Student: The target is a DUF1569 domain-containing protein from Cyclobacteriaceae, with this sequence: MNKSIFDQNAVEEVISRVAKLNATDNAKWGRMTATEMLAHCNLAHQSILKAPKAEKDGGFKKWVTKLYFIYWMKEFPKGAKGPGRFDMKDKVDISLFEEEKSKYKHIIGKYAKLDQKLSGYHPRFGALSHKEWGVFVWRHADHHLRQFGL

The starting nanobody, numbered sequentially along its chain, is: EVQLVESGGGLVQPGRSLTLSCAASGFTSSDQLMGWYRQAPGKQRELVAAIFGTLTYYADSVKGRFTISRDNAKNSIYLQMNSLRPEDTALYYCAIIPGRRRVRSGSEYYSYWGQGTQVTVSS

Computed backbone of the complex, before any changes:
């Protein structure tokens, strides 16, 4: 039911959509440039691949937040605020657009080819299962593509 | 009318097992975040376990010993309690747990507690 970035068709869809992005495209909401959005996604998506196994589950409040955002909602709300360490506003020049776009596609492609299950910790949702990470990464990619009308 | 009826409590020796049942009526329990709370004398009520769909959550004190489950056909949830300890002694309540979404008018309808079932673990 929920799309997962671990499905090859989902990876192909994300790559096809980002291929339509132009460096001068404007966000439908928020303040990021197209290049900044790509850099943000690259940091987030690579960080998830590198995350160590979660040591704790994060508690009941984060578990309920996970239920709402991952299972109940079908898409992330517009303007959802992410962790500040991934905020790329004013940090990435437009001249890096093609480099970041290439990196984006490379990193997304890794999700369909994973040898190991993801088991990292999300600061808002707590420990996520492998399946839940697949849903999260898909929604995160979809959210930012929609942010740019794609 | 919303009702939650707990059953299955009792007096048991440490190390033994009990199964608590919660029969729900007046609403579809599979649409709700539901769970078990417990309250020992002189202590605050604490979450024991919660279930939404097939997803479960457990308090640290009961992980590996307790299992929450749901039978949608019987509109019921259950708590299997294994390896019981004296500190598990409490009045156990079945509850509808409010989610992140604001509860509508008639919030008592979605914040219902049963009357509880007593579990006593003693040598």
């Amino acid at each position: 039911m929920n799309k997962s970035i671990f499905d090859q068709n989902a990876v192909e869809e994300v790559i096809s959509r980002v291929a339509k992005l132009n460096a001068t495209d404007n966000a439908k909401w928020g303040r990021m440039t197209a290049t900044e959005m790509l850099a943000h996604c690259n940091l987030a998506h690579q960080s998830i691949l590198k995350a160590p196994k979660a040591e704790k589950d994060g508690g009941f409040k984060k578990w309920v937040t996970k239920l709402y955002f991952i299972y109940w909602m079908k898409e992330f709300p517009k303007g959802a605020k992410g962790p500040g360490r991934f905020d790329m506003k004013d940090k990435v020049d437009i001249s890096l657009f093609e480099e970041e776009k290439s990196k984006y596609k490379h990193i997304i492609g890794k999700y369909a080819k994973l040898d190991q299950k993801l088991s990292g910790y999300h600061p808002r949702f707590g420990a996520l299962s492998h399946k839940e990470w697949g849903v999260f990464v898909w929604r995160h990619a979809d959210h930012h593509l929609r942010q740019f009308g794609l | 009318e919303v009702q939650l009826v707990e059953s299955g409590g009792g007096l048991v020796q440490p190390g033994r097992s009990l199964t608590l049942s919660c029969a729900a009526s007046g609403f579809t329990s599979s649409d709700q975040l539901m769970g078990w709370y417990r309250q020992a004398p002189g202590k605050q009520r604490e979450l024991v376990a919660a279930i939404f769909g097939t997803l479960t959550y457990y308090a640290d004190s009961v992980k590996g010993r307790f299992t929450i489950s749901r039978d949608n056909a019987k509109n019921s949830i259950y708590l299997q309690m294994n390896s019981l300890r004296p500190e598990d002694t409490a009045l156990y309540y079945c509850a509808i747990i409010p989610g992140r979404r604001r509860v509508r008018s008639g919030s008592e309808y979605y914040s219902y507690w049963g009357q509880g079932t007593q579990v006593t673990v003693s040598s």

Tutor: All the structures and outcomes here are computed predictions, not laboratory measurements.

Student: What does A50I, in the binder's CDR2, do?

Tutor: The calculation strongly disfavors it. A50 rests against target F60 and W63, and with isoleucine the binder has no reliable predicted placement. Branching so near the backbone may fit poorly beside those rings. The starting design remains the current lead.

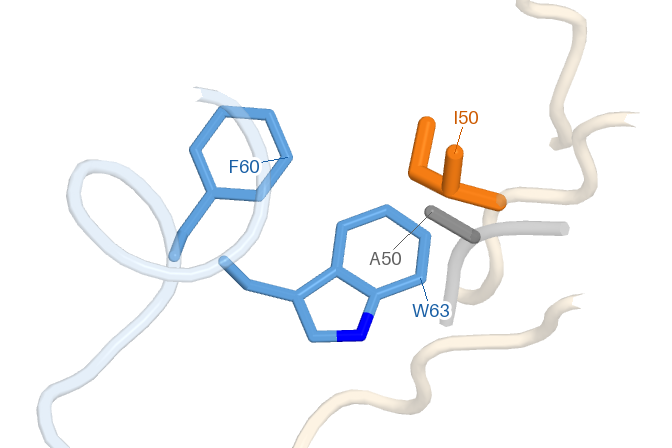
A50I beside target F60 and W63, with the old side chain gray, the new one orange and target residues blue. Here and below, any dashes link polar atoms that lie close in one sampled model; the text goes by what most predictions agree on, which may be fewer bonds.

Student: And Y57A, in the same loop?

Tutor: That is heavily disfavored too. Binder Y57 lies against target G59, F60 and W63 and hydrogen-bonds to the F60 backbone. The alanine variant cannot be placed with confidence, probably because a methyl group covers so little of that surface.

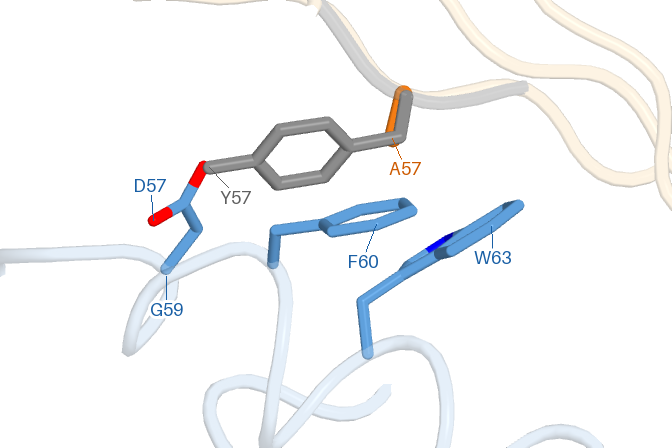
Y57A, laid onto the earlier design's pose, near target D57, G59, F60 and W63.

Student: How about T56S in CDR2 with R100W in CDR3?

Tutor: This variant is favored and becomes the current lead. Binder position 100 trades contact with target Y68 for W72, and binder L33 gains target V64. Position 56 loses its backbone hydrogen bond to target W63 and only grazes it. Tryptophan plausibly suits this aromatic surface, though the pair alone cannot tell us which swap helps.

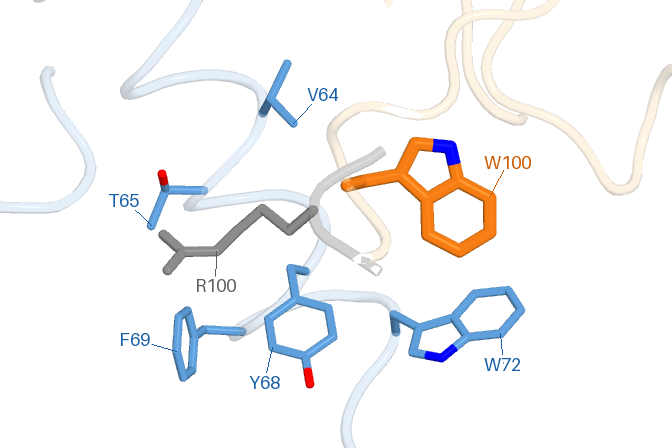
R100W with target V64, T65, Y68, F69 and W72.

Student: What if binder position 57 takes leucine, Y57L?

Tutor: It is disfavored by a wide margin. Where tyrosine covers target G59, F60 and W63, leucine yields no dependable pose. Being hydrophobic seems insufficient here, and a broad, flat ring may be what matters.

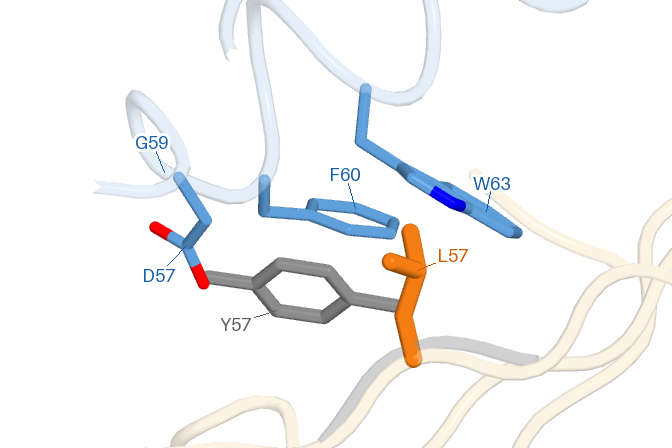
Y57L, superimposed on the earlier design's pose, with target D57, G59, F60 and W63.

Student: Suppose A50Y and Y57W come together.

Tutor: The calculation is about indifferent, so the current lead stays. Binder Y50 touches target F60 and W63 as alanine does, while W57 keeps tyrosine's packing without its hydrogen bond. In this pairing, then, position 50 accepts bulk and that bond appears dispensable, although the swaps could be offsetting each other.

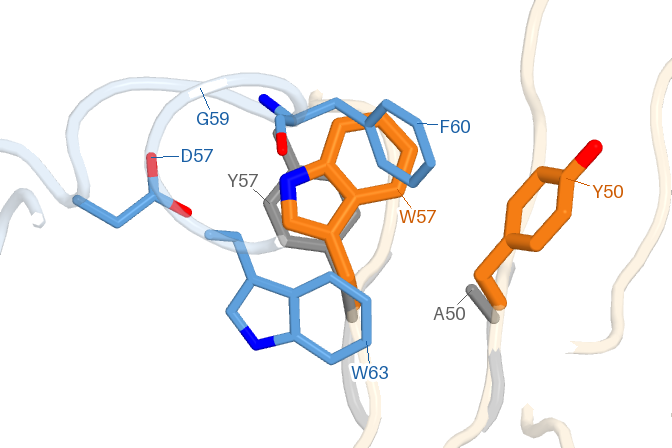
A50Y and Y57W near target D57, G59, F60 and W63.

Student: What happens with G53R, in CDR2?

Tutor: The calculation favors it, and it joins the current lead. Glycine makes no lasting contact, whereas arginine hydrogen-bonds to the backbone of target Y71. A long polar side chain probably helps by reaching a part of the helix that glycine cannot.

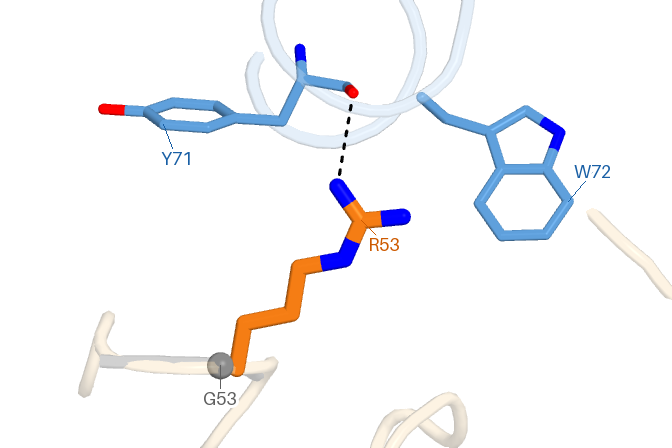
G53R beside target Y71 and W72.

Student: And L55W with Y57W, both in CDR2?

Tutor: Together they are strongly disfavored. Binder W55 meets target L67 and Y71 as leucine does, and W57 still covers target G59, F60 and W63. However, the hydrogen bonds from binder positions 57 and 53 to the target backbone disappear. Since Y57W is tolerated alongside A50Y, bulk at 55 or the combination is the likelier problem.

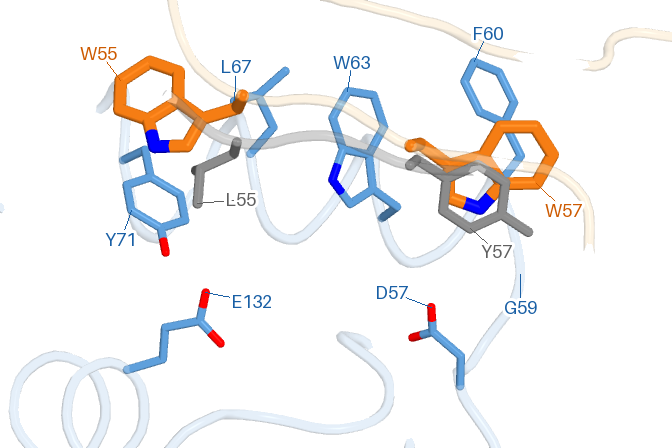
L55W and Y57W among target residues including F60, W63, L67 and Y71.

Student: How do F52V and S56L fare in that loop?

Tutor: They are sharply disfavored. In the current lead, binder F52 presses against target L67 and W72, while S56 only brushes target W63. The variant has no trustworthy pose. Losing the ring could leave a gap, or leucine could crowd position 56, and the two effects cannot be separated.

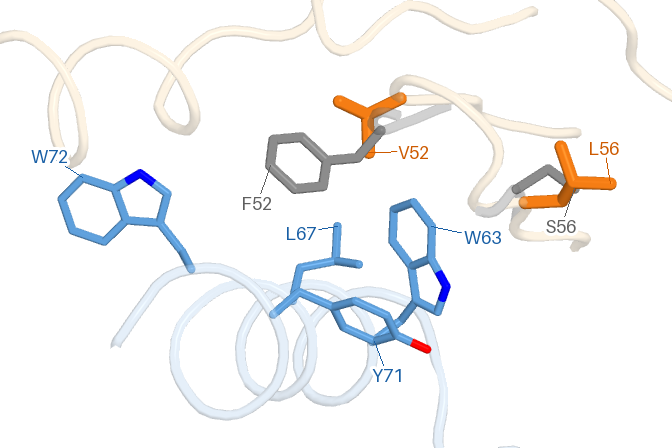
F52V and S56L with target W63, L67, Y71 and W72.

Student: What about W100R, restoring the starting residue in CDR3?

Tutor: The reversal is disfavored. Binder W100 by now nestles among target V64, L67, Y68 and W72, while arginine finds no stable partner. Binder R53 also loses its hydrogen bond, and L55 loses target L67. This isolates position 100 and suggests that the broad indole suits the hydrophobic patch better than a flexible, charged chain.

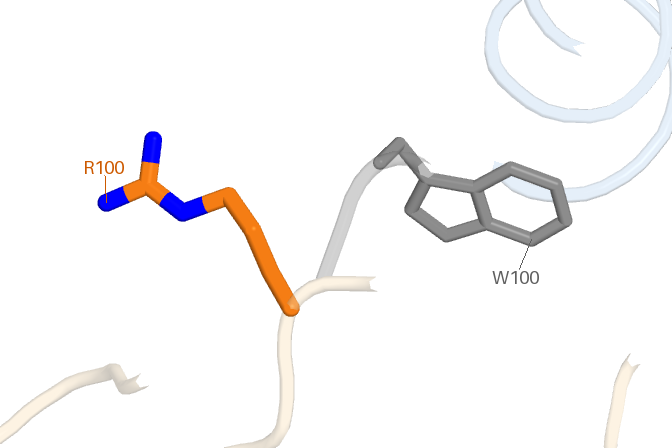
W100R, with the old binder laid onto the new pose and no target residue close enough to draw.

Student: What do P98R and Y110F do in CDR3?

Tutor: They are favored, and both carry into the current lead. Their own contacts hardly explain it: position 98 goes from no lasting contact to skimming target V64, and 110 has none either way. Elsewhere, binder L33 gains target L67, F52 gains target Y71, and R102 gains target W72. Binder A50 loses target W63 and L55 loses target L67, while binder D60 no longer sits near the like charge of target D57. The effect may be indirect, through a resettling of the loop.

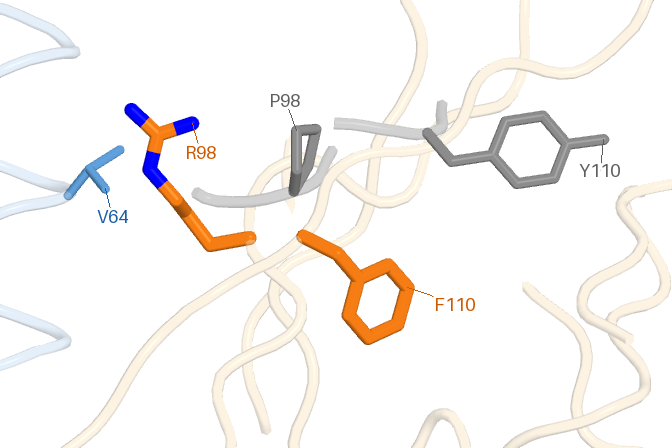
P98R and Y110F with target V64.

Student: How does L55I compare, back in CDR2?

Tutor: The calculation disfavors it. Leucine touches target Y71, while isoleucine also reaches target W63 and L67, and binder A50 regains W63. The contacts do not account for this result, and touching more of the target need not improve a design.

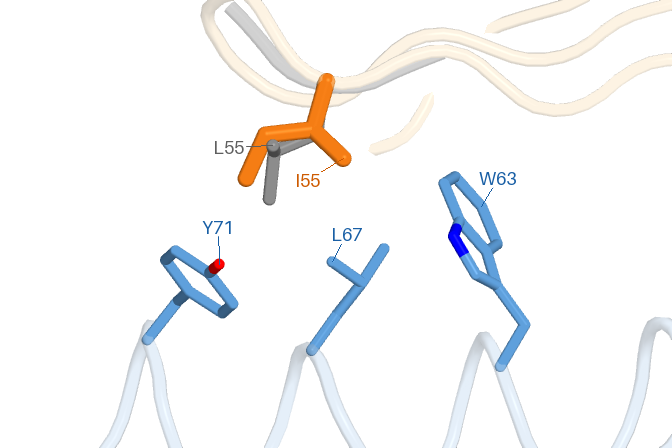
L55I near target W63, L67 and Y71.

Student: And Y57T in CDR2 with R102Y in CDR3?

Tutor: That variant is heavily disfavored. Binder T57 keeps target F60 and W63 but loses G59 and the hydrogen bond, and position 102 lets go of target W72. The binder shifts, parting its F52 from target Y71 and its S107 from target Y68 and W72. New contacts, including a salt bridge from binder K63 to target D57, apparently fail to compensate. This fits a need for a ring at 57, though R102Y may contribute.

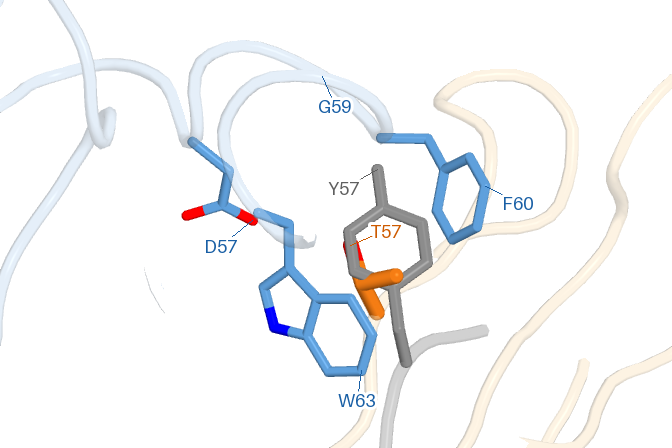
Y57T beside target D57, G59, F60 and W63.

Student: What comes of A50G with the CDR3 swap S107T?

Tutor: The result is about level, and neither is kept. Binder position 50 gives up target F60 and only grazes W63. T107 retains serine's hydrogen bond to target Y68 and contact with W72, and adds packing against Y68. A small loss and gain may cancel.

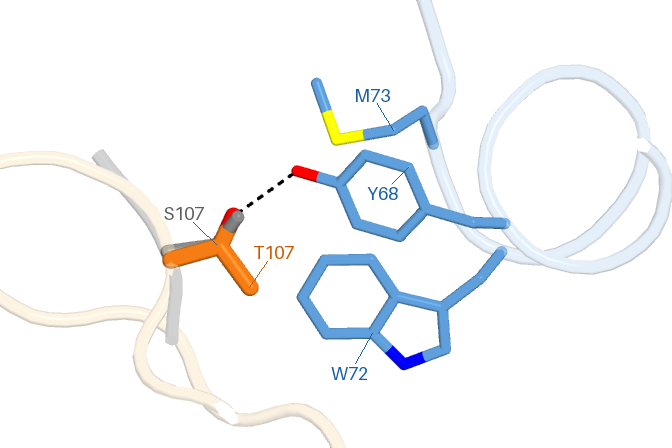
S107T with target Y68, W72 and M73.

Student: What about R53F with S107N?

Tutor: This pair is disfavored. Phenylalanine's side chain cannot donate arginine's hydrogen bond to target Y71 and finds no lasting contact. Binder N107 still bonds to target Y68 but leans on it instead of W72. Binder W100 also loses target L67, and R102 loses target W72. Looser contact around that end of the helix may be responsible, through either swap.

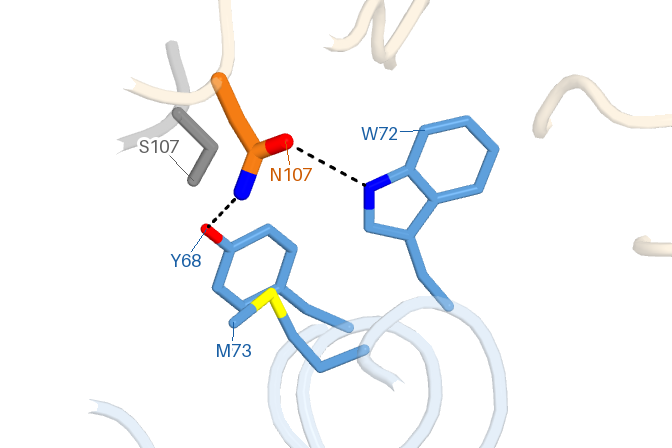
S107N near target Y68, W72 and M73.

Student: And R53Q with S56D?

Tutor: The calculation has no real preference, so the current lead stands. Binder Q53 only brushes target Y71, without the hydrogen bond, and D56 skims target W63 as serine does. Arginine's bond thus seems replaceable, at least in this polar pairing.

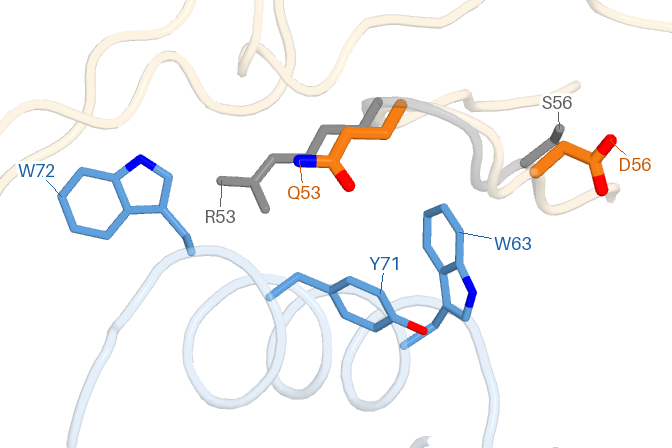
R53Q and S56D with target W63, Y71 and W72.

Student: How does L33I in CDR1 do with S56T?

Tutor: It comes out roughly even and is not carried forward. Binder I33 keeps target V64 and L67 but loses W63, which binder A50 picks up. Position 56 stays at the fringe of target W63, and binder S107 exchanges packing for a hydrogen bond with target W72. A similarly sized hydrophobic residue seems adequate at 33.

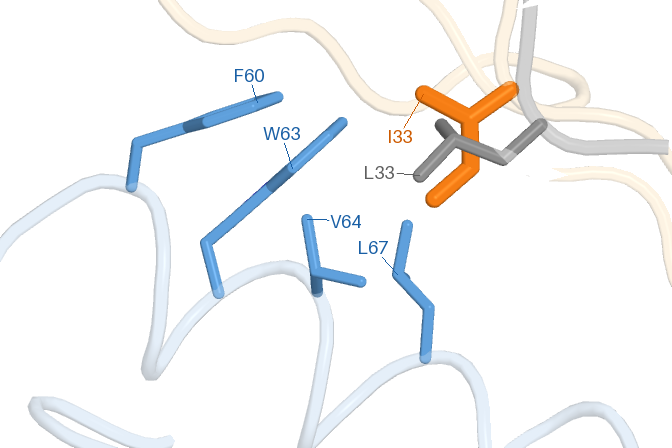
L33I beside target F60, W63, V64 and L67.

Student: And L33T?

Tutor: The calculation strongly disfavors it. Threonine keeps target W63 but loses leucine's contacts with V64 and L67. The binder moves, separating its W100 from target L67 and its R102 from target W72, and breaking the bond between its S107 and target Y68. A smaller, polar side chain probably matches this nonpolar surface poorly.

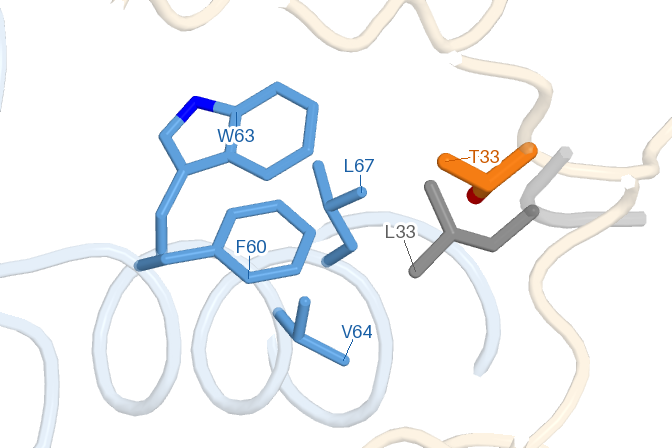
L33T beside target F60, W63, V64 and L67.

Student: Which design ranks highest overall?

Tutor: The one carrying G53R, T56S, P98R, R100W and Y110F. It is strongly favored over the start, and its interface is predicted with confidence. Its sequence is: EVQLVESGGGLVQPGRSLTLSCAASGFTSSDQLMGWYRQAPGKQRELVAAIFRTLSYYADSVKGRFTISRDNAKNSIYLQMNSLRPEDTALYYCAIIRGWRRVRSGSEYFSYWGQGTQVTVSS

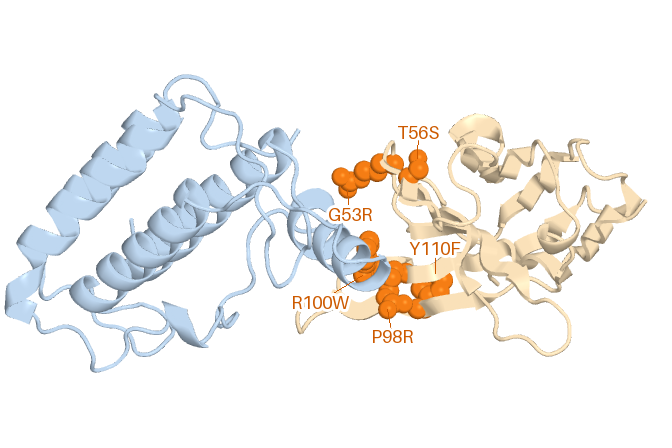
The whole final complex, with the target pale blue, the binder pale orange and side chains that differ from the start as orange spheres.

Student: So what does this target want from a binder?

Tutor: The predictions favor aromatic and aliphatic side chains covering its hydrophobic helical surface. Around target F60, they favor an aromatic ring at binder position 57, with binder L47, A50 and I97 alongside. Target V64 and L67 suit leucine or a similar residue at binder 33. Farther along, tryptophan is preferred to arginine at binder 100, where it spans target V64, L67, Y68 and W72. Binder F52 and L55 cover target Y71, with a long polar residue at 53 nearby, while binder R102 and S107 meet target W72.

Binder position 56 appears to accept serine, threonine or aspartate. The predictions argue against alanine, leucine or threonine at 57, isoleucine at 50 or 55, and threonine at 33. The evidence against threonine at 57 comes only from paired swaps, as does that against valine at 52, phenylalanine at 53 and tryptophan at 55.